Side-chain replacements in a nanobody modelled against formylmethionine deformylase

The starting design was a 115-residue nanobody (VHH) modelled on formylmethionine deformylase from Coriobacteriales. All structures and outcomes were computed, so statements about binding rest on predicted interfaces rather than measurements.

Target sequence: MVCDLVKDRAELTKAAQPATAEDSAVAQDVEDTLASLDDASCLAANQIGYPKAIGAYRDNRGRIHVLFNPAITSKMQPFKTQEGCLTKDEPSRVTRYRRIRVSYDALEAGKLVHHEKAFGDWYAEMVQHIVDHIAGAYV

Starting nanobody: QVQLVESGGGLVQAGGSLRLSCAASGFTVSKYVMAWYRQAPGKEREWVAAIFPVLVSSKYADSVKGRFTISRDNAKNTVYLQMNSLKPEDTAVYYCYVFDGTDYWGQGTQVTVSA

Computed backbone of the complex, before any changes:
């Protein structure tokens, strides 16, 4: 289901709870909502009102990838930049890493399956932005 | 050496249109957030619009939404601000801005909107 975006800072700054396979409806709402947004490349569940550790990003072919419980396990090559977000009016100043490794789960045949993957450049920035939202950072 | 050079300002009557340009050198505009700010006499500089390389494409201040459009031409390394339905309150010096860990500002271009 496509959901409205949350803009309330107090709600956006609450840390999310771990997600399980029982949160598949939340994951579907995140996916459906991101698919409906022409002007966004990623979305976290708390941006649609669910304090669960779920986020999604869009790849360069338009496919949406949903991450459960993402955690950054290594990071290299810091840089300073600004970022925009649909749930915050002004750009944020951030330090990001050009290369990261991420531990996460994916929902496969009704079960969470563990993955670890390297992300670079724009995808690294997308995932770091998602992880920040899950942690309750106001970005 | 990073440089930002604004152009395209001028005098226009209310309801009219202008297109501002920000020619950039020393970096690639498509890899950074590029923004427009404006400053009216006796007021603080205020954010107007930004165009992004990732996450979102563009964002606007509430006062200009639906009237202004930010865009870029990567081949010319240039950012634009298309200003339509201009109002006297849009009268200001408009500045191009980029942040890479250091703040860089252009010299500004004057926009004057007469009644």
């Amino acid at each position: 289901m496509v959901c409205d975006l949350v803009k309330d800072r107090a709600e956006l700054t609450k840390a999310a709870q771990p997600a399980t396979a029982e949160d598949s409806a939340v994951a579907q709402d995140v996916e459906d909502t991101l698919a409906s947004l022409d002007d966004a490349s990623c979305l976290a569940a708390n941006q649609i009102g669910y304090p669960k550790a779920i986020g999604a990003y869009r790849d360069n072919r338009g496919r949406i990838h949903v991450l459960f419980n993402p955690a950054i396990t290594s990071k290299m090559q810091p840089f300073k930049t600004q970022e925009g977000c649909l749930t915050k009016d002004e750009p944020s100043r951030v330090t990001r890493y050009r290369r990261i490794r991420v531990s996460y789960d994916a929902l496969e045949a009704g079960k969470l399956v563990h993955h670890e993957k390297a992300f670079g450049d724009w995808y690294a920035e997308m995932v770091q932005h998602i992880v920040d939202h899950i942690a309750g950072a106001y970005v | 050496q990073v440089q930002l050079v604004e152009s395209g300002g001028g005098l226009v009557q209310a309801g009219g249109s202008l297109r501002l340009s920000c020619a950039a050198s020393g970096f690639t505009v498509s890899k950074y957030v590029m923004a427009w700010y404006r400053q009216a006499p006796g007021k603080e500089r205020e954010w107007v619009a930004a165009i992004f390389p990732v996450l979102v494409s563009s964002k606007y201040a509430d006062s200009v939404k639906g009237r202004f459009t930010i865009s870029r031409d990567n081949a010319k390394n240039t950012v634009y601000l298309q200003m339509n339905s201009l109002k006297p309150e849009d009268t200001a010096v408009y500045y191009c801005y980029v942040f890479d860990g250091t703040d860089y500002w252009g010299q500004g271009t004057q926009v004057t909107v007469s009644a």

Residues are numbered sequentially along each chain, without an antibody numbering scheme. CDR2 of the nanobody made most of the initial contacts. Its Phe52 and Val56 rested on the target's Glu83–Leu86 stretch, Pro53 and Val54 met the helix bearing target Trp122, and Leu55 hydrogen-bonded to target Ser41. In CDR3, Tyr97, Phe99 and Asp103 gathered around target Arg93, while framework Trp47 lay against target Pro91.

1. Scoring of Ser57Glu placed it above the starting design in predicted binding. In CDR2, serine had hydrogen-bonded to target Asp39. Glutamate packed against that residue and formed a backbone-to-backbone hydrogen bond with it, gains that may have outweighed the proximity of two negative charges. This variant became the running best.

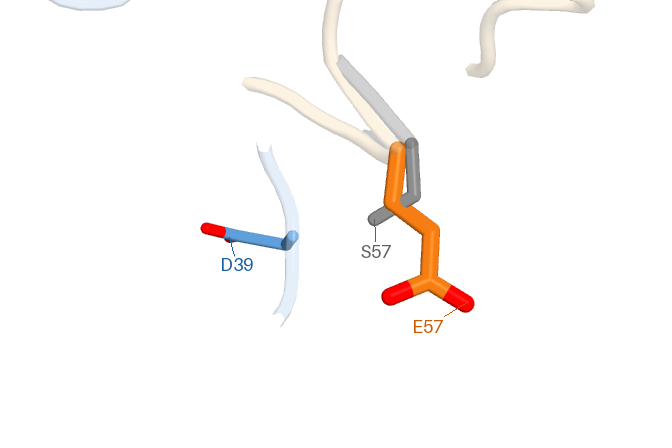
Ser57Glu beside target Asp39, with the old side chain in gray, the new one in orange and target residues in blue. Each close-up shows one of several predicted models, with close polar atoms joined by dashes; a bond that most other predictions lack is treated as absent in the text.

2. With Phe52Tyr + Leu55Asn, the computed interface was likely far worse than that of the running best. Leu55 had bonded to target Ser41 and packed against Glu83, Met126 and His129, whereas asparagine only grazed Asp39. Tyr52 kept target Gly84 and Pro91 but lost Glu83, and neighbouring CDR2 contacts also lapsed. Added polarity may have suited this snug patch poorly, although neither replacement was tested alone.

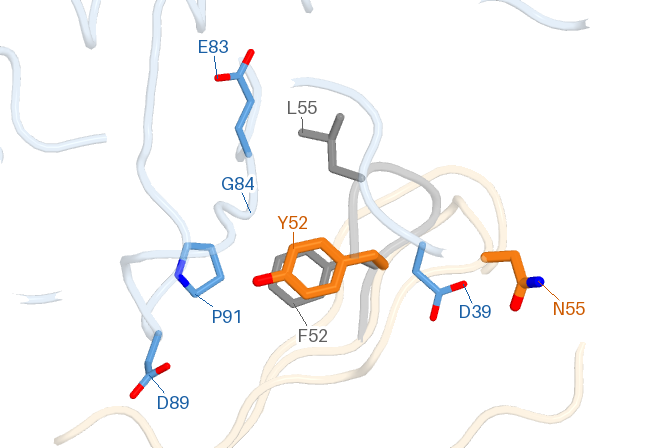
Leu55Asn and Phe52Tyr with target Asp39, Glu83, Gly84, Asp89 and Pro91, the old binder superposed on the new pose.

3. Engineering Leu55Val + Phe99Ile into the binder was predicted to give the target a looser partner. Ile99 in CDR3 retained phenylalanine's contacts with target Lys80, Thr81, Gln82 and Arg93. Val55, however, made no stable contact, and the binder's residues 53 and 54 left target Trp122. Valine was perhaps too short to anchor the loop.

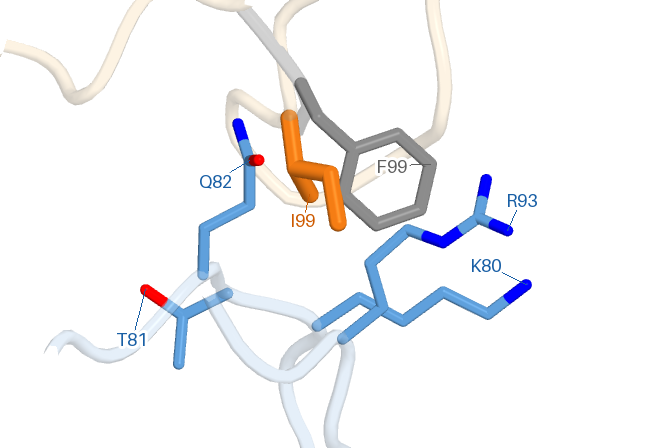
Phe99Ile among target Lys80, Thr81, Gln82 and Arg93.

4. The model suggested that Val54Ile + Leu55Ile enhanced recognition of the target. Ile55 preserved the hydrogen bonds to target Ser41 and the packing on Glu83 and His129, exchanging Met126 for Cys42. Ile54 stayed on target Trp122 and Glu125 but also gave up Met126. The isoleucines plausibly fitted these surfaces more closely, and both were carried forward.

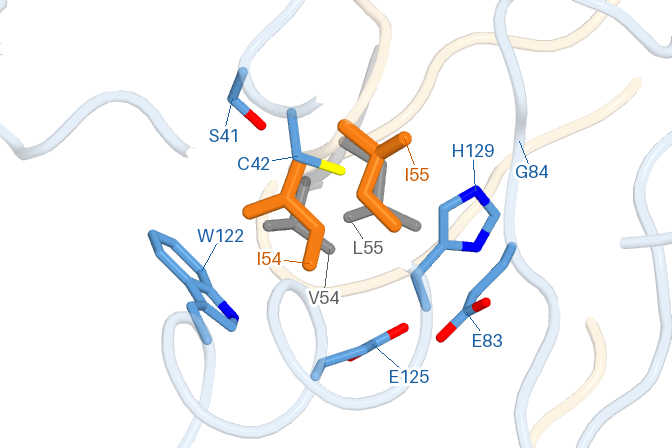
Leu55Ile and Val54Ile with target Ser41, Cys42, Glu83, Gly84, Trp122, Glu125 and His129.

5. Ala50Arg + Val56Thr was ranked far below the running best in predicted binding. In CDR2, Ala50 had touched target Pro91, and Val56 had covered Gly84, Cys85 and Leu86. The variant could not be placed reliably, so crowding by arginine and an unsuitable threonine hydroxyl remained conjectures.

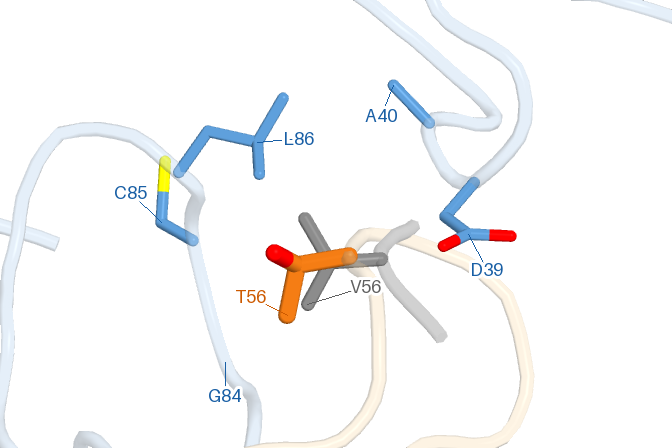
Val56Thr with target Asp39, Ala40, Gly84, Cys85 and Leu86.

6. For Glu57Ser + Phe99Leu + Asp100Arg + Gly101Asn, the computed interface was likely better than that of the running best. Gly101 had scarcely reached target Lys80, but asparagine hydrogen-bonded to its backbone and packed on Phe79, adding a CDR3 attachment along a target strand. Leu99 kept phenylalanine's partners, Arg100 remained peripheral, and the restored Ser57 only brushed target Asp39. Asn101 offered the clearest explanation, though it was not isolated. All four replacements were retained.

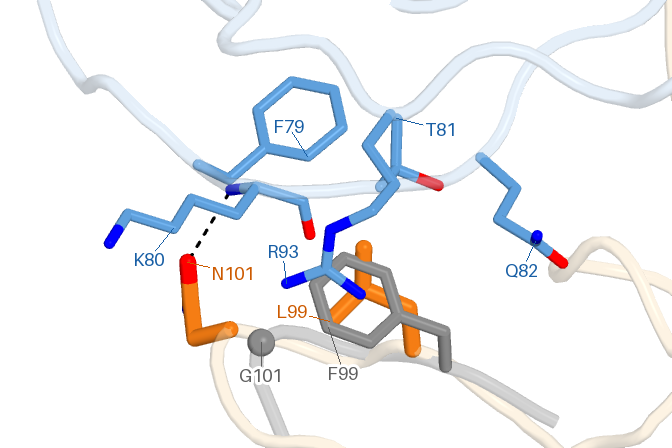
Phe99Leu and Gly101Asn with target Phe79, Lys80, Thr81, Gln82 and Arg93.

7. Introducing Ile55Phe + Asn101Asp was expected to make the binder a much looser partner. Phe55 lay against target Ser41 and Trp122, without isoleucine's hydrogen bonds or its packing on Cys42, Glu83 and His129. Asp101 lost target Phe79 and the bonds to Lys80. The ring may have been too bulky, and aspartate lacks asparagine's side-chain hydrogen-bond donor.

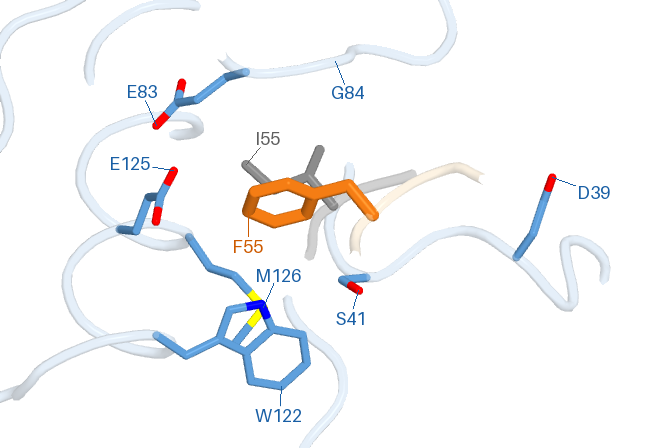
Ile55Phe with target Asp39, Ser41, Glu83, Gly84, Trp122, Glu125 and Met126.

8. According to the model, Tyr97Arg greatly hindered recognition. This CDR3 tyrosine had packed on target Gln82 and hydrogen-bonded to Arg93. Arginine held no lasting contact, possibly because target Arg93 repelled it, and the binder's Trp47 also lost target Asp89, Glu90 and Pro91.

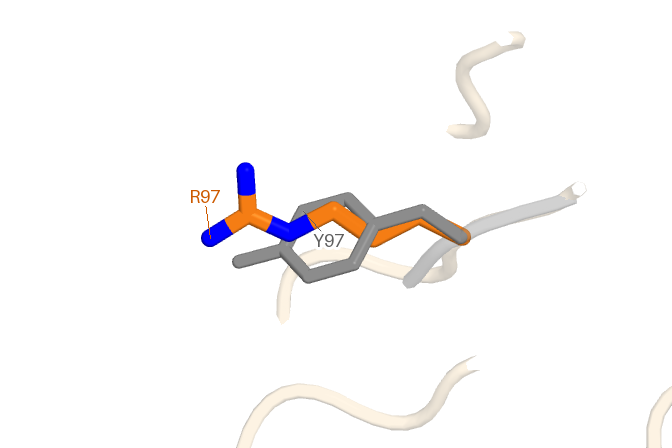
Tyr97Arg, with the old binder superposed on the new pose and no target residue near enough to be drawn.

9. Scoring of Phe52Trp + Arg100Lys put its predicted binding far below that of the running best. Trp52 kept phenylalanine's partners and added a hydrogen bond to the backbone of target Gln82, while position 100 lost only a marginal contact with target Lys80. Elsewhere, the binder's Trp47 left target Asp89 and Glu90, and Leu99 left Gln82. The larger ring may have shifted the binder, but these contacts did not fully explain so large a decline.

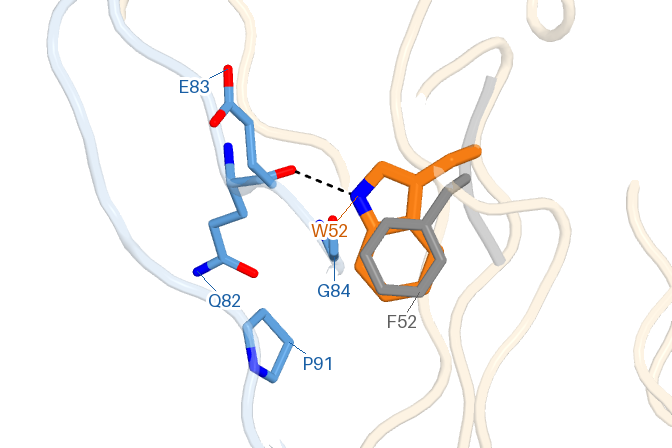
Phe52Trp against target Gln82, Glu83, Gly84 and Pro91.

10. With Val33Ser + Phe52Leu + Pro53Asp + Leu99Phe, the modelled interface was likely much poorer than that of the running best. Ser33 in CDR1 added a hydrogen bond to target Gln82, and Phe99 kept leucine's contacts. However, Leu52 lost target Glu83, and the binder's Tyr97 lost its bond to Arg93. Asp53 traded packing on target Trp122 for a place near Glu125, where charge repulsion probably contributed.

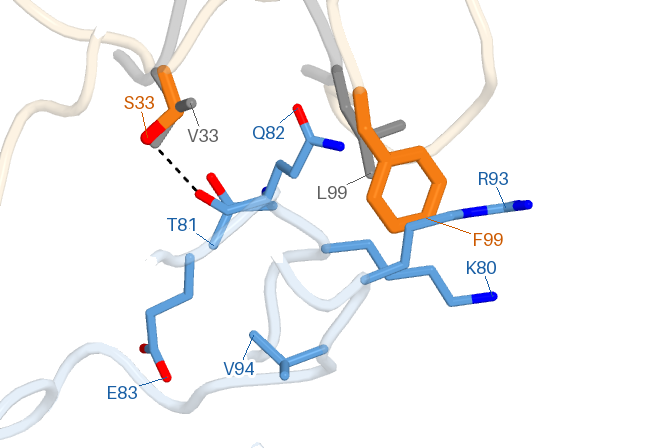
Leu99Phe and Val33Ser with target Lys80, Thr81, Gln82, Glu83, Arg93 and Val94.

11. Building in Lys59Asn + Leu99Lys was predicted to leave the target with a far looser partner. Lys59 in CDR2 had formed a salt bridge with target Asp89 and hydrogen bonds to the backbone of Leu86 and Lys88. No dependable pose emerged, but asparagine could not supply that charge, and Lys99 would have put a positive group near target Lys80 and Arg93.

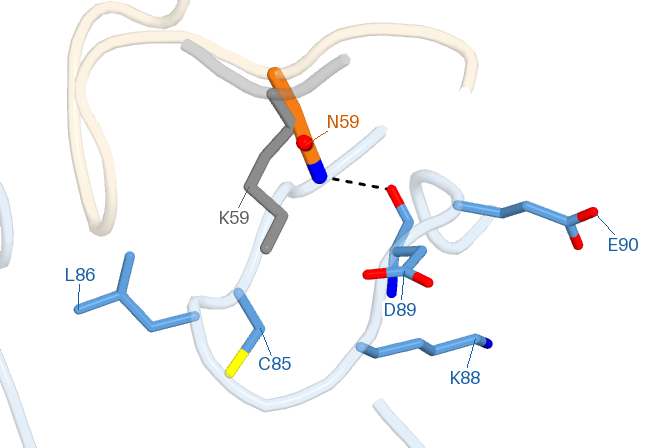
Lys59Asn with target Cys85, Leu86, Lys88, Asp89 and Glu90.

12. The model indicated that Phe52Leu + Pro53Asp + Ser57Ile + Leu99Asp severely impaired recognition. The complex was too uncertain for contacts to be assigned. Ser57 had contributed little, but the other replacements removed the ring beside target Gly84 and put carboxylates where nonpolar side chains had met target Trp122 and the Lys80–Gln82 strand. Their separate effects were unresolved.

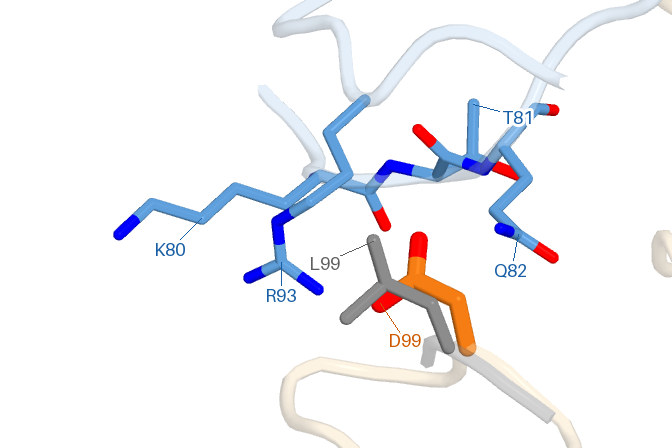
Leu99Asp with target Lys80, Thr81, Gln82 and Arg93, the variant superposed on the earlier design's pose.

13. Tyr32His + Pro53Ser was placed above the running best in predicted binding. Neither tyrosine nor histidine at CDR1 position 32 made a persistent contact, and Ser53 rested on target Trp122 as proline had. The contacts therefore did not explain the gain, although serine may have relaxed the CDR2 backbone. Both replacements were kept.

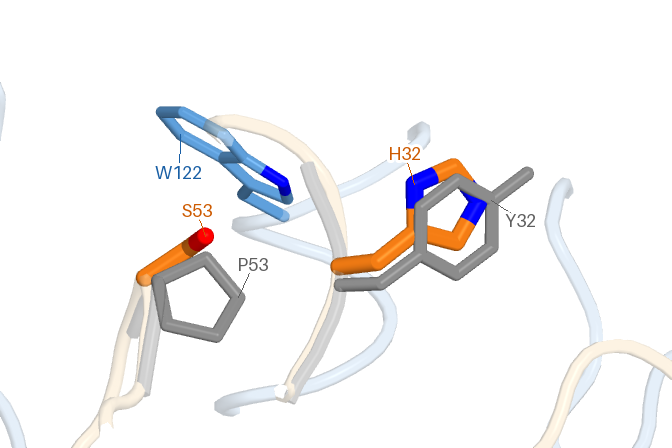
Pro53Ser and Tyr32His, shown with target Trp122.

14. For Ile54Phe + Ile55Gly + Ser57Glu + Arg100Leu, the computed interface was likely worse than that of the running best. Gly55 made a backbone hydrogen bond with target Asp39 but surrendered all of isoleucine's contacts, a plausible source of the decline. Phe54 kept target Trp122 and exchanged Glu125 for Ser41, while Leu100 remained peripheral. Glu57 found no steady partner, suggesting that its earlier benefit depended on the surrounding loop.

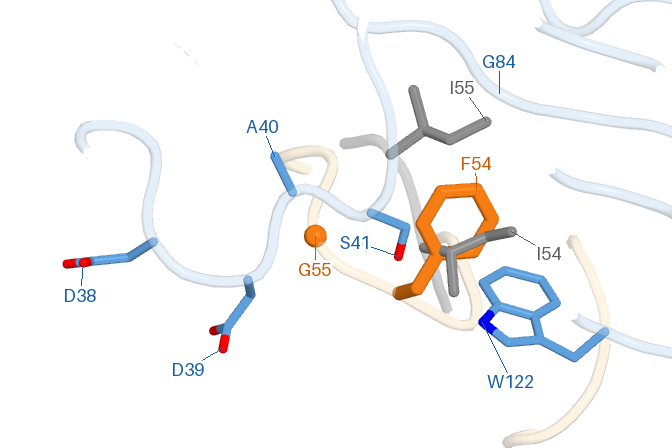
Ile55Gly and Ile54Phe with target Asp38, Asp39, Ala40, Ser41, Gly84 and Trp122, the old binder superposed on the new pose.

15. Engineering in Ala35Leu + Ile54Phe was expected to yield a much looser partner. Ala35 in CDR1 had barely reached target Gln82, whereas leucine packed on both Gln82 and Pro91. Phe54 added target Met126 to Trp122 and Glu125. Yet the binder's Tyr37 and Tyr97 lost target Gln82, and Lys59 lost its bond to Leu86, suggesting that the extra bulk displaced established contacts.

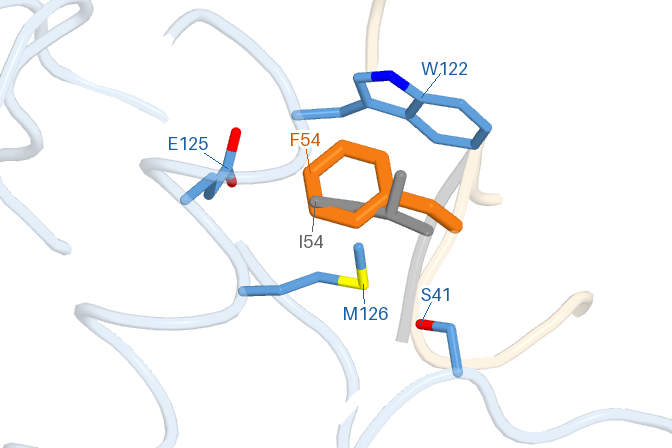
Ile54Phe with target Ser41, Trp122, Glu125 and Met126.

The best design overall was variant 13, which had a confidently modelled interface and far better predicted binding than the start. It carried Tyr32His + Pro53Ser + Val54Ile + Leu55Ile + Phe99Leu + Asp100Arg + Gly101Asn.

Final nanobody: QVQLVESGGGLVQAGGSLRLSCAASGFTVSKHVMAWYRQAPGKEREWVAAIFSIIVSSKYADSVKGRFTISRDNAKNTVYLQMNSLKPEDTAVYYCYVLRNTDYWGQGTQVTVSA

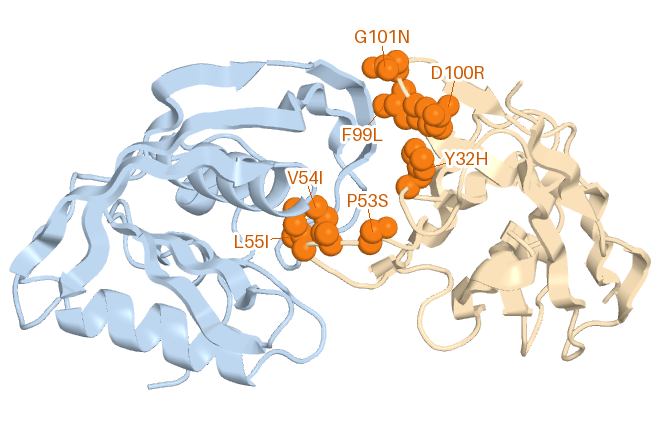
The final complex, with the target in pale blue, the binder in pale orange and side chains differing from the start as orange spheres.

For this target, the predictions favored a closely fitted, largely nonpolar CDR2. This meant phenylalanine at 52 against target Glu83, Gly84 and Pro91, a small uncharged residue at 53 and isoleucine at 54 against Trp122, and valine at 56 over Gly84–Leu86. Position 55 suited isoleucine or leucine, which packed against the target while bonding to its Ser41 through the backbone. Lysine at 59 complemented target Asp89, beside the packing supplied by framework Trp47.

In CDR3, the predictions favored tyrosine at 97 and aspartate at 103 around target Arg93, a hydrophobic residue at 99, and asparagine at 101 along the backbone of target Lys80. They disfavored arginine at 97 and, with less certainty because the replacements came in groups, aspartate at 53 or 101, charge at 99, extra bulk at 35, 50, 52 or 54, and smaller, polar or aromatic residues at 55.